Mutating a minibinder against a Flavobacterium sorting domain protein

The surface covered by this binder was a patch of beta strands with an adjoining loop, offering aromatic and aliphatic side chains alongside polar groups. It belonged to the target, a Por secretion system C-terminal sorting domain-containing protein from Flavobacterium. Every structure and outcome described here was predicted by computer, and none was measured.

Target sequence: MMTSGTWSPFGDACEITAPGAGAKGLPTASDATASSSFKAAAYPNPFTAAFNIELTSSSQERVQFKVYDMLGKLIEEREVDVNDLVMEKVGAQYPAGVYNVIVSQDGIVKTLRVIKR

Starting binder, 85 residues: SKESAWLAMFSILYNAAYPDITLEIDENMTREDFKKRLKDEEFLEKLGKSFSKYSKKDKERLLYRFSEYFDDEELTERFKKILFN

Co-folded model of the target and the binder:
């Protein structure tokens, strides 16, 4: 389990924990896969007021995120310095519903599902 | 960019078909991987069931975004048949 815990506990999430599970390595043998340090999560989720994006990354490049509704409409996009991301409140004026957030930095992309109530 | 848009669309469709499973989509996922998924009869059946309760107007909006983001007429026609069968 363990290494795929980058998805927030959205209640409906199944985590994909598929580091090279077929390897015979001892618990520490897979250090070569530690390069996957990019993790993103949205909190709170569900949210009623707004949510923030928490990012764990070794990159200092700017972070872009885009929010799409369930019908694929682009609702919002922002590009911020990585150090400013913690201050970005998102979704305050969104209607109740499900949203998909695409977070990208330095060519790495993750998707988040957030629910507004 | 269009890369983010089609990834968002794929995520929307996958979550609709498998609401209890979170798919991690990363930069290694290709359009060919997505096209293969849209040929999977089980996936298509789940999509049809998930969107059957959506209004015709919402299905039209979803289809429009799909066509805009993928820019692939054959794929779009396949998706249209699933939505409006």
């Amino acid at each position: 389990m363990m290494t795929s815990g980058t998805w927030s506990p959205f209640g409906d999430a199944c985590e994909i924990t598929a580091p090279g599970a077929g390897a015979k390595g001892l618990p520490t043998a897979s250090d070569a896969t530690a390069s996957s340090s990019f993790k993103a999560a949205a909190y709170p989720n569900p949210f009623t007021a707004a949510f923030n994006i928490e990012l764990t990354s070794s990159s200092q490049e700017r972070v872009q995120f885009k929010v799409y509704d369930m019908l694929g409409k682009l609702i919002e996009e922002r590009e911020v310095d990585v150090n400013d991301l913690v201050m970005e409140k998102v979704g305050a004026q969104y209607p109740a519903g499900v949203y998909n957030v695409i977070v990208s930095q330095d060519g790495i992309v993750k998707t988040l599902r957030v629910i507004k109530r | 960019s269009k890369e983010s848009a089609w990834l968002a669309m794929f995520s929307i469709l996958y979550n609709a078909a498998y609401p209890d499973i979170t798919l991690e989509i990363d930069e290694n996922m290709t359009r060919e991987d997505f096209k293969k998924r849209l040929k999977d009869e089980e996936f298509l059946e789940k999509l049809g069931k998930s969107f059957s309760k959506y209004s015709k107007k919402d299905k039209e909006r979803l289809l429009y975004r799909f066509s805009e983001y993928f820019d692939d007429e054959e794929l779009t026609e396949r998706f249209k048949k699933i939505l409006f069968n």

Initially, the binder's first helix lay across target Y68, N100, I102 and V109, while its fourth helix met the target loop at L71, G72 and K73. A script chose the binder mutations, and each design was built on and compared with the incumbent, the best design so far.

F51Y, in the third helix, was predicted to be beneficial. The phenylalanine had no consistent target contact, whereas tyrosine hydrogen-bonded to the backbone of target M70 and rested against L71. The added hydroxyl plausibly anchored the ring to this loop, although the binder also shifted, gaining and losing contacts elsewhere. This design became the incumbent.

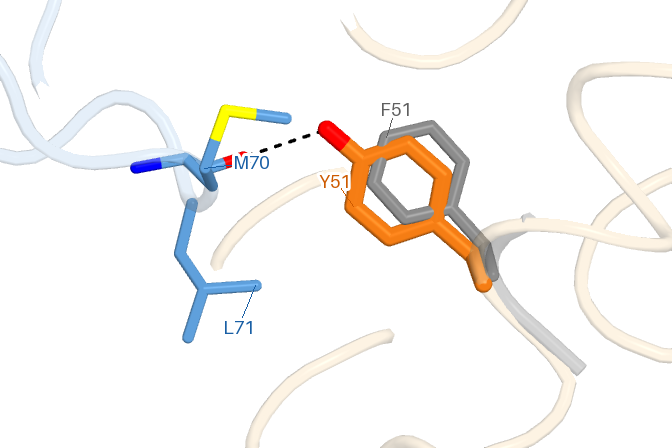
F51Y beside target M70 and L71, with the old binder laid onto the new pose, the old side chain gray, the new one orange and target residues blue. In every panel, a dashed line is a polar contact in that particular model; the text counts only contacts that most of the models share.

M9H and F10V, both in the first helix, were together predicted to be neutral. Either residue at position 9 only grazed target G72, and neither at position 10 engaged the target steadily. A new salt bridge from binder D26 to target K110 may have helped offset contacts lost by binder Y69. Neither mutation was kept.

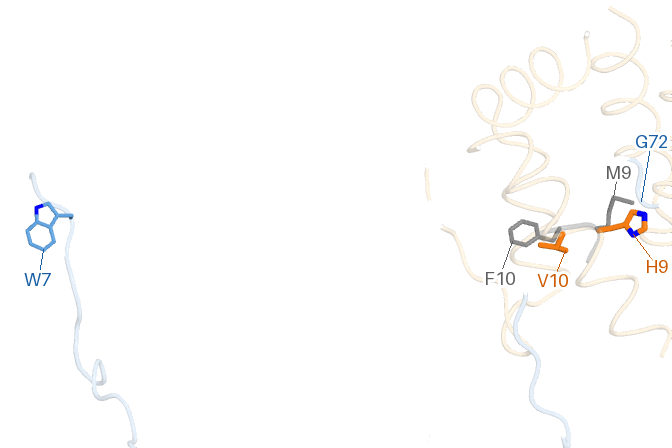
M9H and F10V with target W7 and G72.

The loop mutations P19A and D26S were predicted to be deleterious and were discarded. Alanine preserved the backbone hydrogen bond to target R113, while serine lost the aspartate's faint contact with target V109 and K110. The binder moved, and its Y51 and Y69 lost packing against the target. Removing proline may have loosened the loop, but the two effects could not be separated.

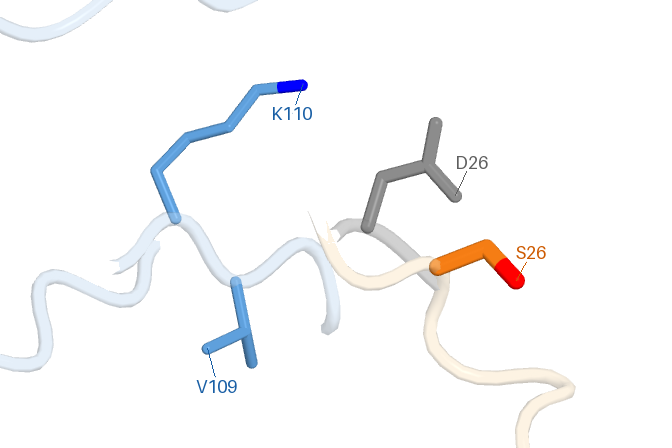
D26S with target V109 and K110.

Combining A8M in the first helix with Y51W was predicted to be strongly deleterious, so the incumbent stood. The small alanine had fitted against target Y68 and I102, whereas methionine met Y68 and G72. Tryptophan kept the bond to the target M70 backbone but leaned on M70 in place of L71. Extra bulk at either site may have displaced the binder, whose I12 and Y69 both lost contact with target Y68.

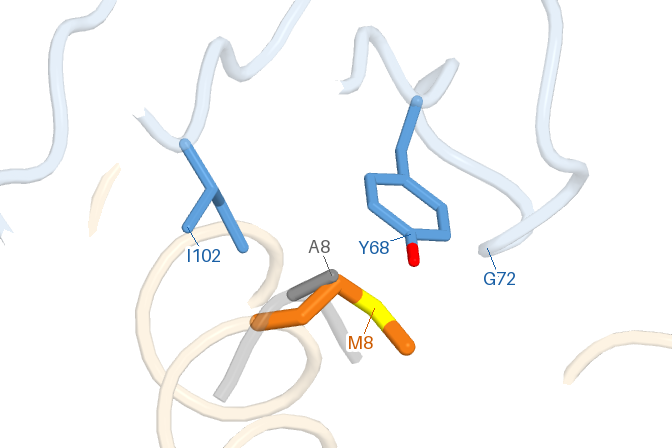
A8M with target Y68, G72 and I102.

For I25W, in a binder loop, the prediction was neutral. Isoleucine had rested on target T111, and tryptophan found no lasting partner. That contact therefore seemed dispensable in this setting, but with nothing gained, isoleucine stayed.

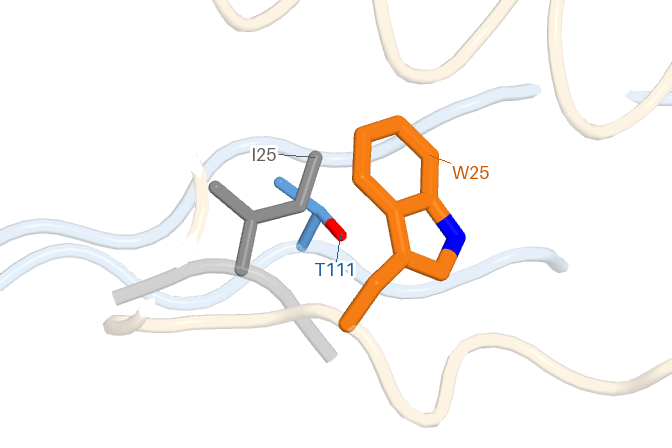
I25W with target T111.

N15E, in the first helix, was predicted to be deleterious and was dropped. Asparagine had hydrogen-bonded to target N100 and lain against R113. Glutamate added a salt bridge to that arginine but lost the bond to N100. A charged group is costly to strip of water, and the new ion pair may not have repaid both that cost and the lost bond.

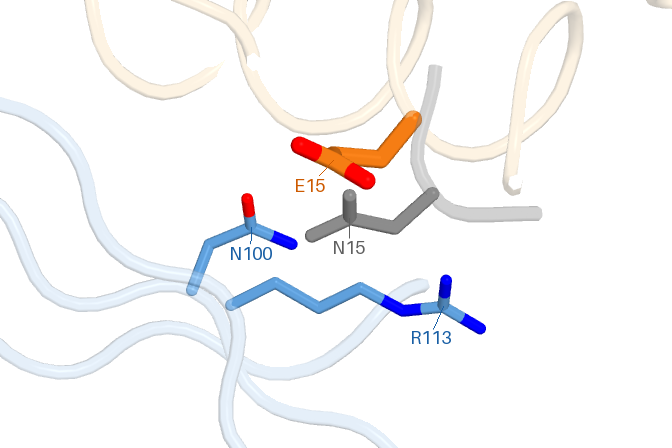
N15E with target N100 and R113.

Pairing N15W with the loop mutation E27I was also predicted to be deleterious. Tryptophan spread over target N100, L112 and R113 without the asparagine's hydrogen bond. Isoleucine reached target T111, where glutamate had only brushed G107 and I108. The binder shifted, and its I12 and Y69 came off target Y68, losses that may have outweighed the new contacts. The incumbent remained.

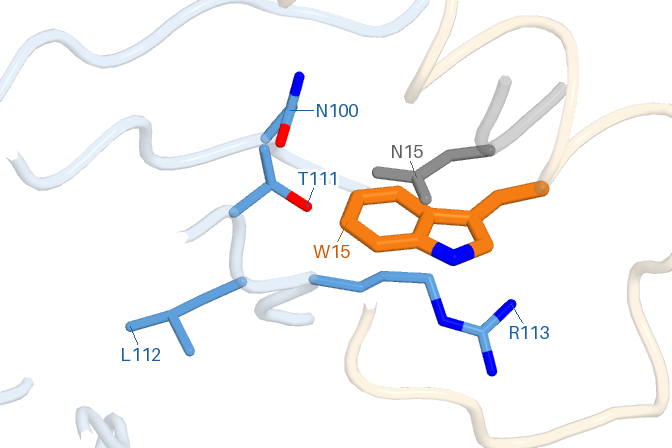
N15W with target N100, T111, L112 and R113.

R65Y, in the fourth helix, was predicted to be neutral and was not adopted. Tyrosine retained the arginine's packing against target G72 and K73 but lost its hydrogen bond to the L71 backbone. Gains and losses in the altered pose may have balanced: for example, binder E27 formed a salt bridge with target K110, while binder S4 lost its bond to target K66.

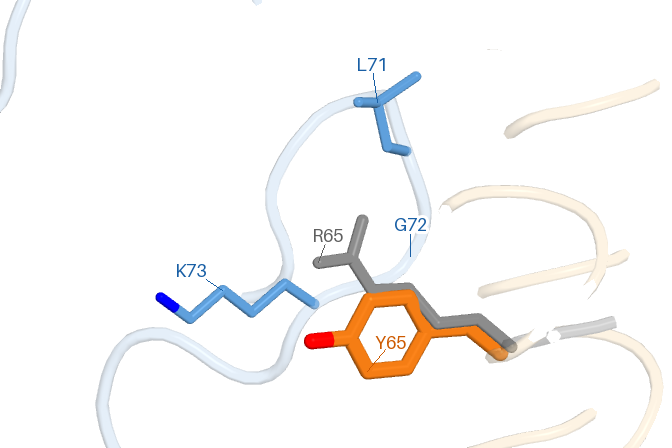
R65Y with target L71, G72 and K73, the old binder laid onto the new pose.

M9L with the loop mutation Y54I was predicted to be strongly deleterious, and both were set aside. Position 9 still only skimmed target G72. Tyrosine 54 had packed against target L71, which the shorter isoleucine scarcely reached, and binder Y51 lost its contact with that leucine too. Uncovering this hydrophobic side chain was a plausible cause, although M9L could have contributed.

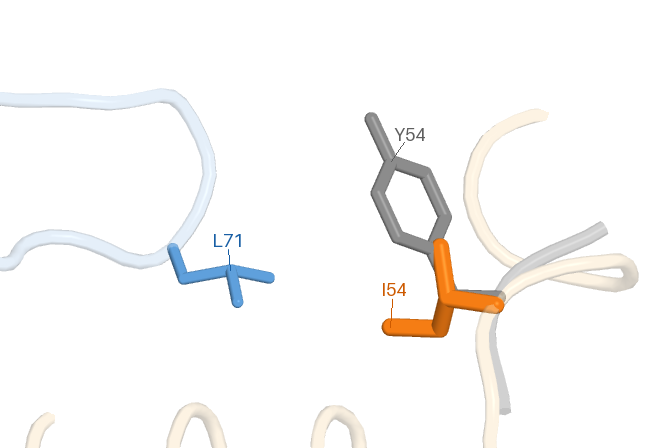
Y54I with target L71, the old binder laid onto the new pose.

The design carrying L23M in a loop and D58Y in the fourth helix was predicted to be strongly deleterious and was discarded. Beforehand, the leucine had made marginal contact with target T111 and the aspartate had lain against target L71. The mutant could not be placed reliably on the target, leaving no new contacts to explain the result.

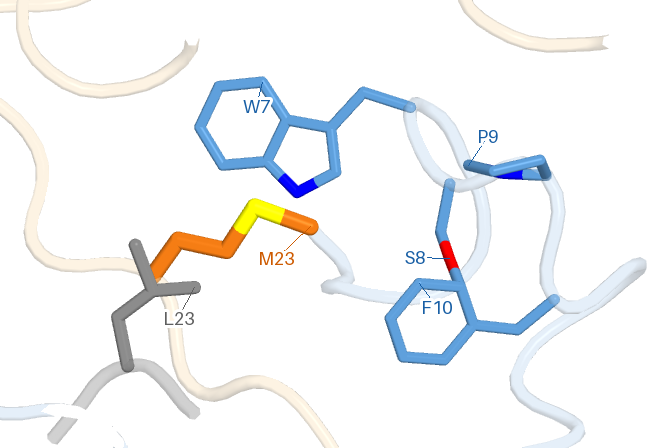
L23M with target W7, S8, P9 and F10.

I12L in the first helix, together with P19A, was likewise predicted to be strongly deleterious. Isoleucine had touched target Y68, M70 and N100, and the proline's backbone had bonded to target R113. Again no dependable pose emerged. Leucine's different branching might have fitted poorly, but P19A had already appeared in one deleterious pair, so the cause stayed open and the incumbent was retained.

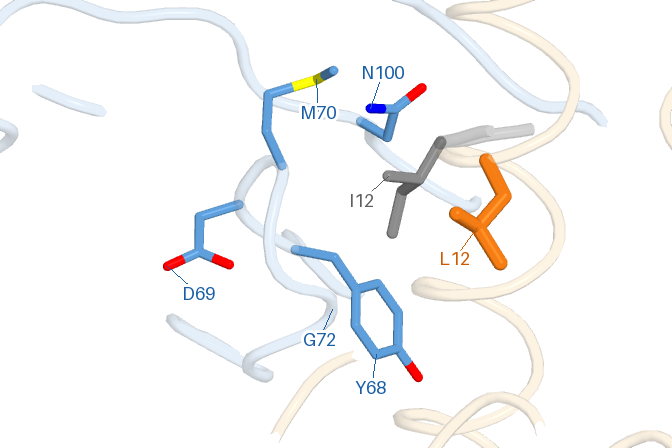
I12L with target Y68, D69, M70, G72 and N100, the variant laid onto the earlier design's pose.

In the second helix, R37M was predicted to be neutral. Neither side chain held a steady target contact, consistent with a peripheral role in this pose. Elsewhere, the salt bridge to target K110 passed from binder E24 to D26, and binder Y69 lost its packing against target Y68. Arginine was kept.

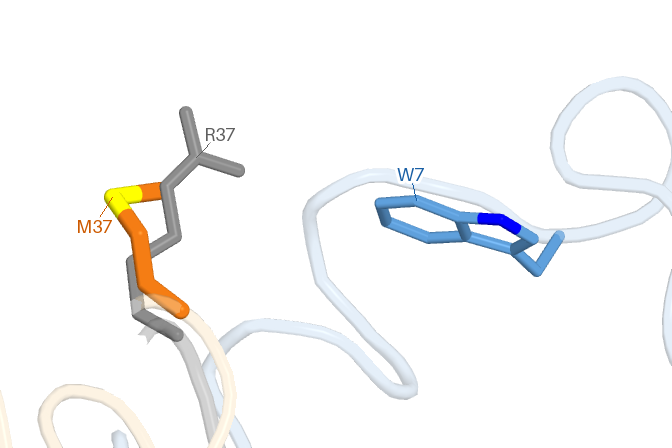
R37M with target W7.

S4F, just before the first helix, and I12T were jointly predicted to be beneficial. Phenylalanine exchanged the serine's hydrogen bond to target K66 for hydrophobic contact with V109. Threonine gave up target Y68, stayed against M70 and hydrogen-bonded to N100; branched like isoleucine but bearing a hydroxyl, it plausibly suited this partly polar spot. As the binder shifted, the backbones of its S1 and A8 bonded to target K66 and N100 respectively, while its N15 released N100. Neither mutation could be credited alone, and both entered the new incumbent.

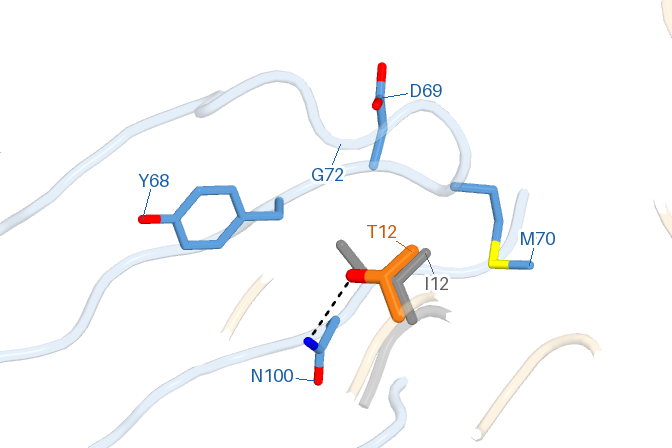
I12T with target Y68, D69, M70, G72 and N100.

E3D near the amino terminus and Y14F in the first helix were predicted to be beneficial as a pair. Position 3 had no stable target contact before or after. The tyrosine had none either, but phenylalanine settled against target W7 in a shifted pose. Losing the hydroxyl may have favored this aromatic contact, though Y14F was not tested alone. Both mutations were carried forward.

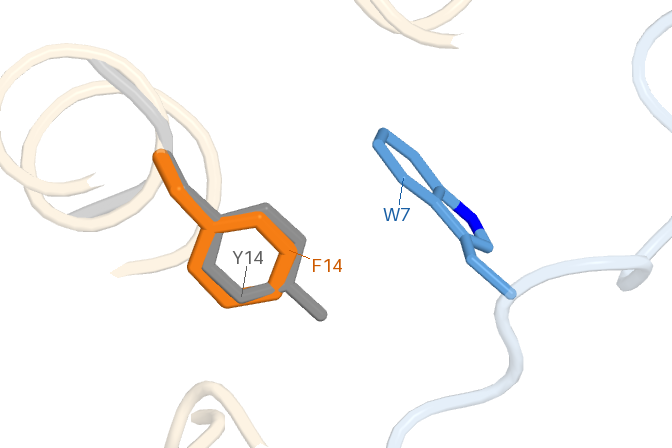
Y14F with target W7, the old binder laid onto the new pose.

E27P combined with R65Y was predicted to be strongly deleterious and was not kept. Neither residue at position 27 engaged the target steadily. Tyrosine again lay against target G72 and K73 without bonding to the L71 backbone, and binder F4 slipped off target S104. Since R65Y had been neutral earlier, proline may have strained its loop, or the arginine may have mattered more in this incumbent.

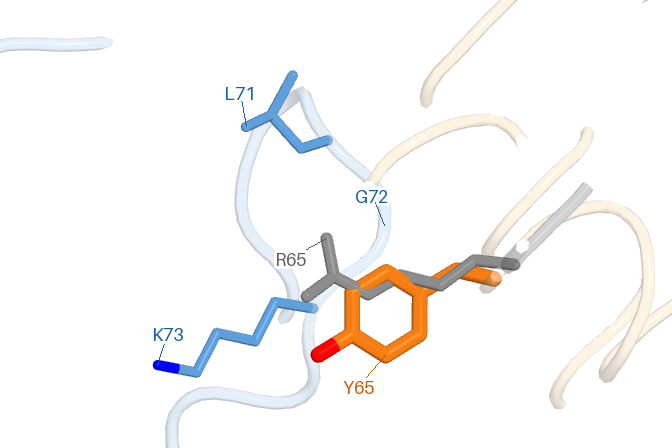
R65Y with target L71, G72 and K73.

L62F, in the fourth helix, was predicted to be strongly deleterious. Leucine had contacted target L71, and phenylalanine touched both L71 and G72, so the contacts alone did not explain the decline. The binder moved, perhaps because the rigid ring was too large for the space beside the loop. Leucine stayed.

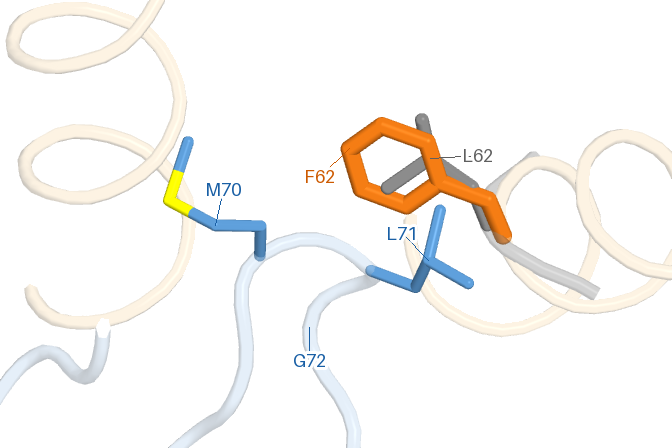
L62F with target M70, L71 and G72.

For R65M, the prediction was strongly deleterious, and the incumbent held. Arginine had bonded to the target L71 backbone and lain along G72 and K73, whereas methionine merely grazed L71 and G72. Binder L7 and Y69 also lost packing. Tyrosine had at least preserved the packing at position 65, so losing both that and the hydrogen bond may have been the cost here.

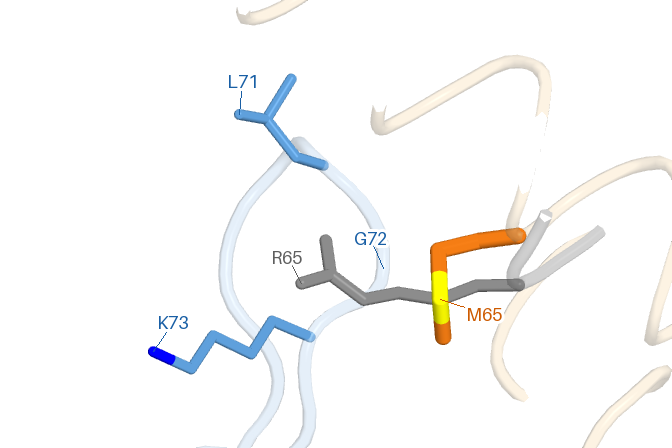
R65M with target L71, G72 and K73.

The best design overall carried E3D, S4F, I12T, Y14F and F51Y. It was predicted to be far better than the starting binder, with a confidently modelled interface.

Final binder: SKDFAWLAMFSTLFNAAYPDITLEIDENMTREDFKKRLKDEEFLEKLGKSYSKYSKKDKERLLYRFSEYFDDEELTERFKKILFN

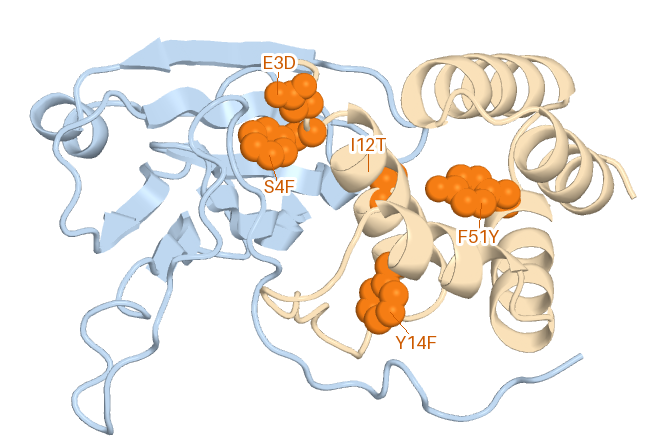
The whole final complex, with the target pale blue, the binder pale orange and side chains that differ from the start as orange spheres.

The predictions favored a binder that enclosed target L71 and hydrogen-bonded to the backbone of its loop. Binder Y51, Y54, D58 and L62 surrounded that leucine, while Y51, R65 and Y69 supplied the bonds. Single mutations gave the clearest support for a hydroxyl-bearing ring at 51, leucine over phenylalanine at 62, and arginine over methionine at 65.

Across the strands, the predictions favored a small residue at binder position 8, a neutral amide at 15, and phenylalanine at 4 together with threonine at 12, the latter bonding to target N100. Phenylalanine at 14 extended the interface to target W7. Apart from position 15, these preferences rested on paired mutations alone. The changes to avoid were extra bulk at binder position 62 and a negative charge at 15 and, less certainly, larger residues at 8, 51 or 58, a shorter one at 54, removing proline at 19 or adding it at 27.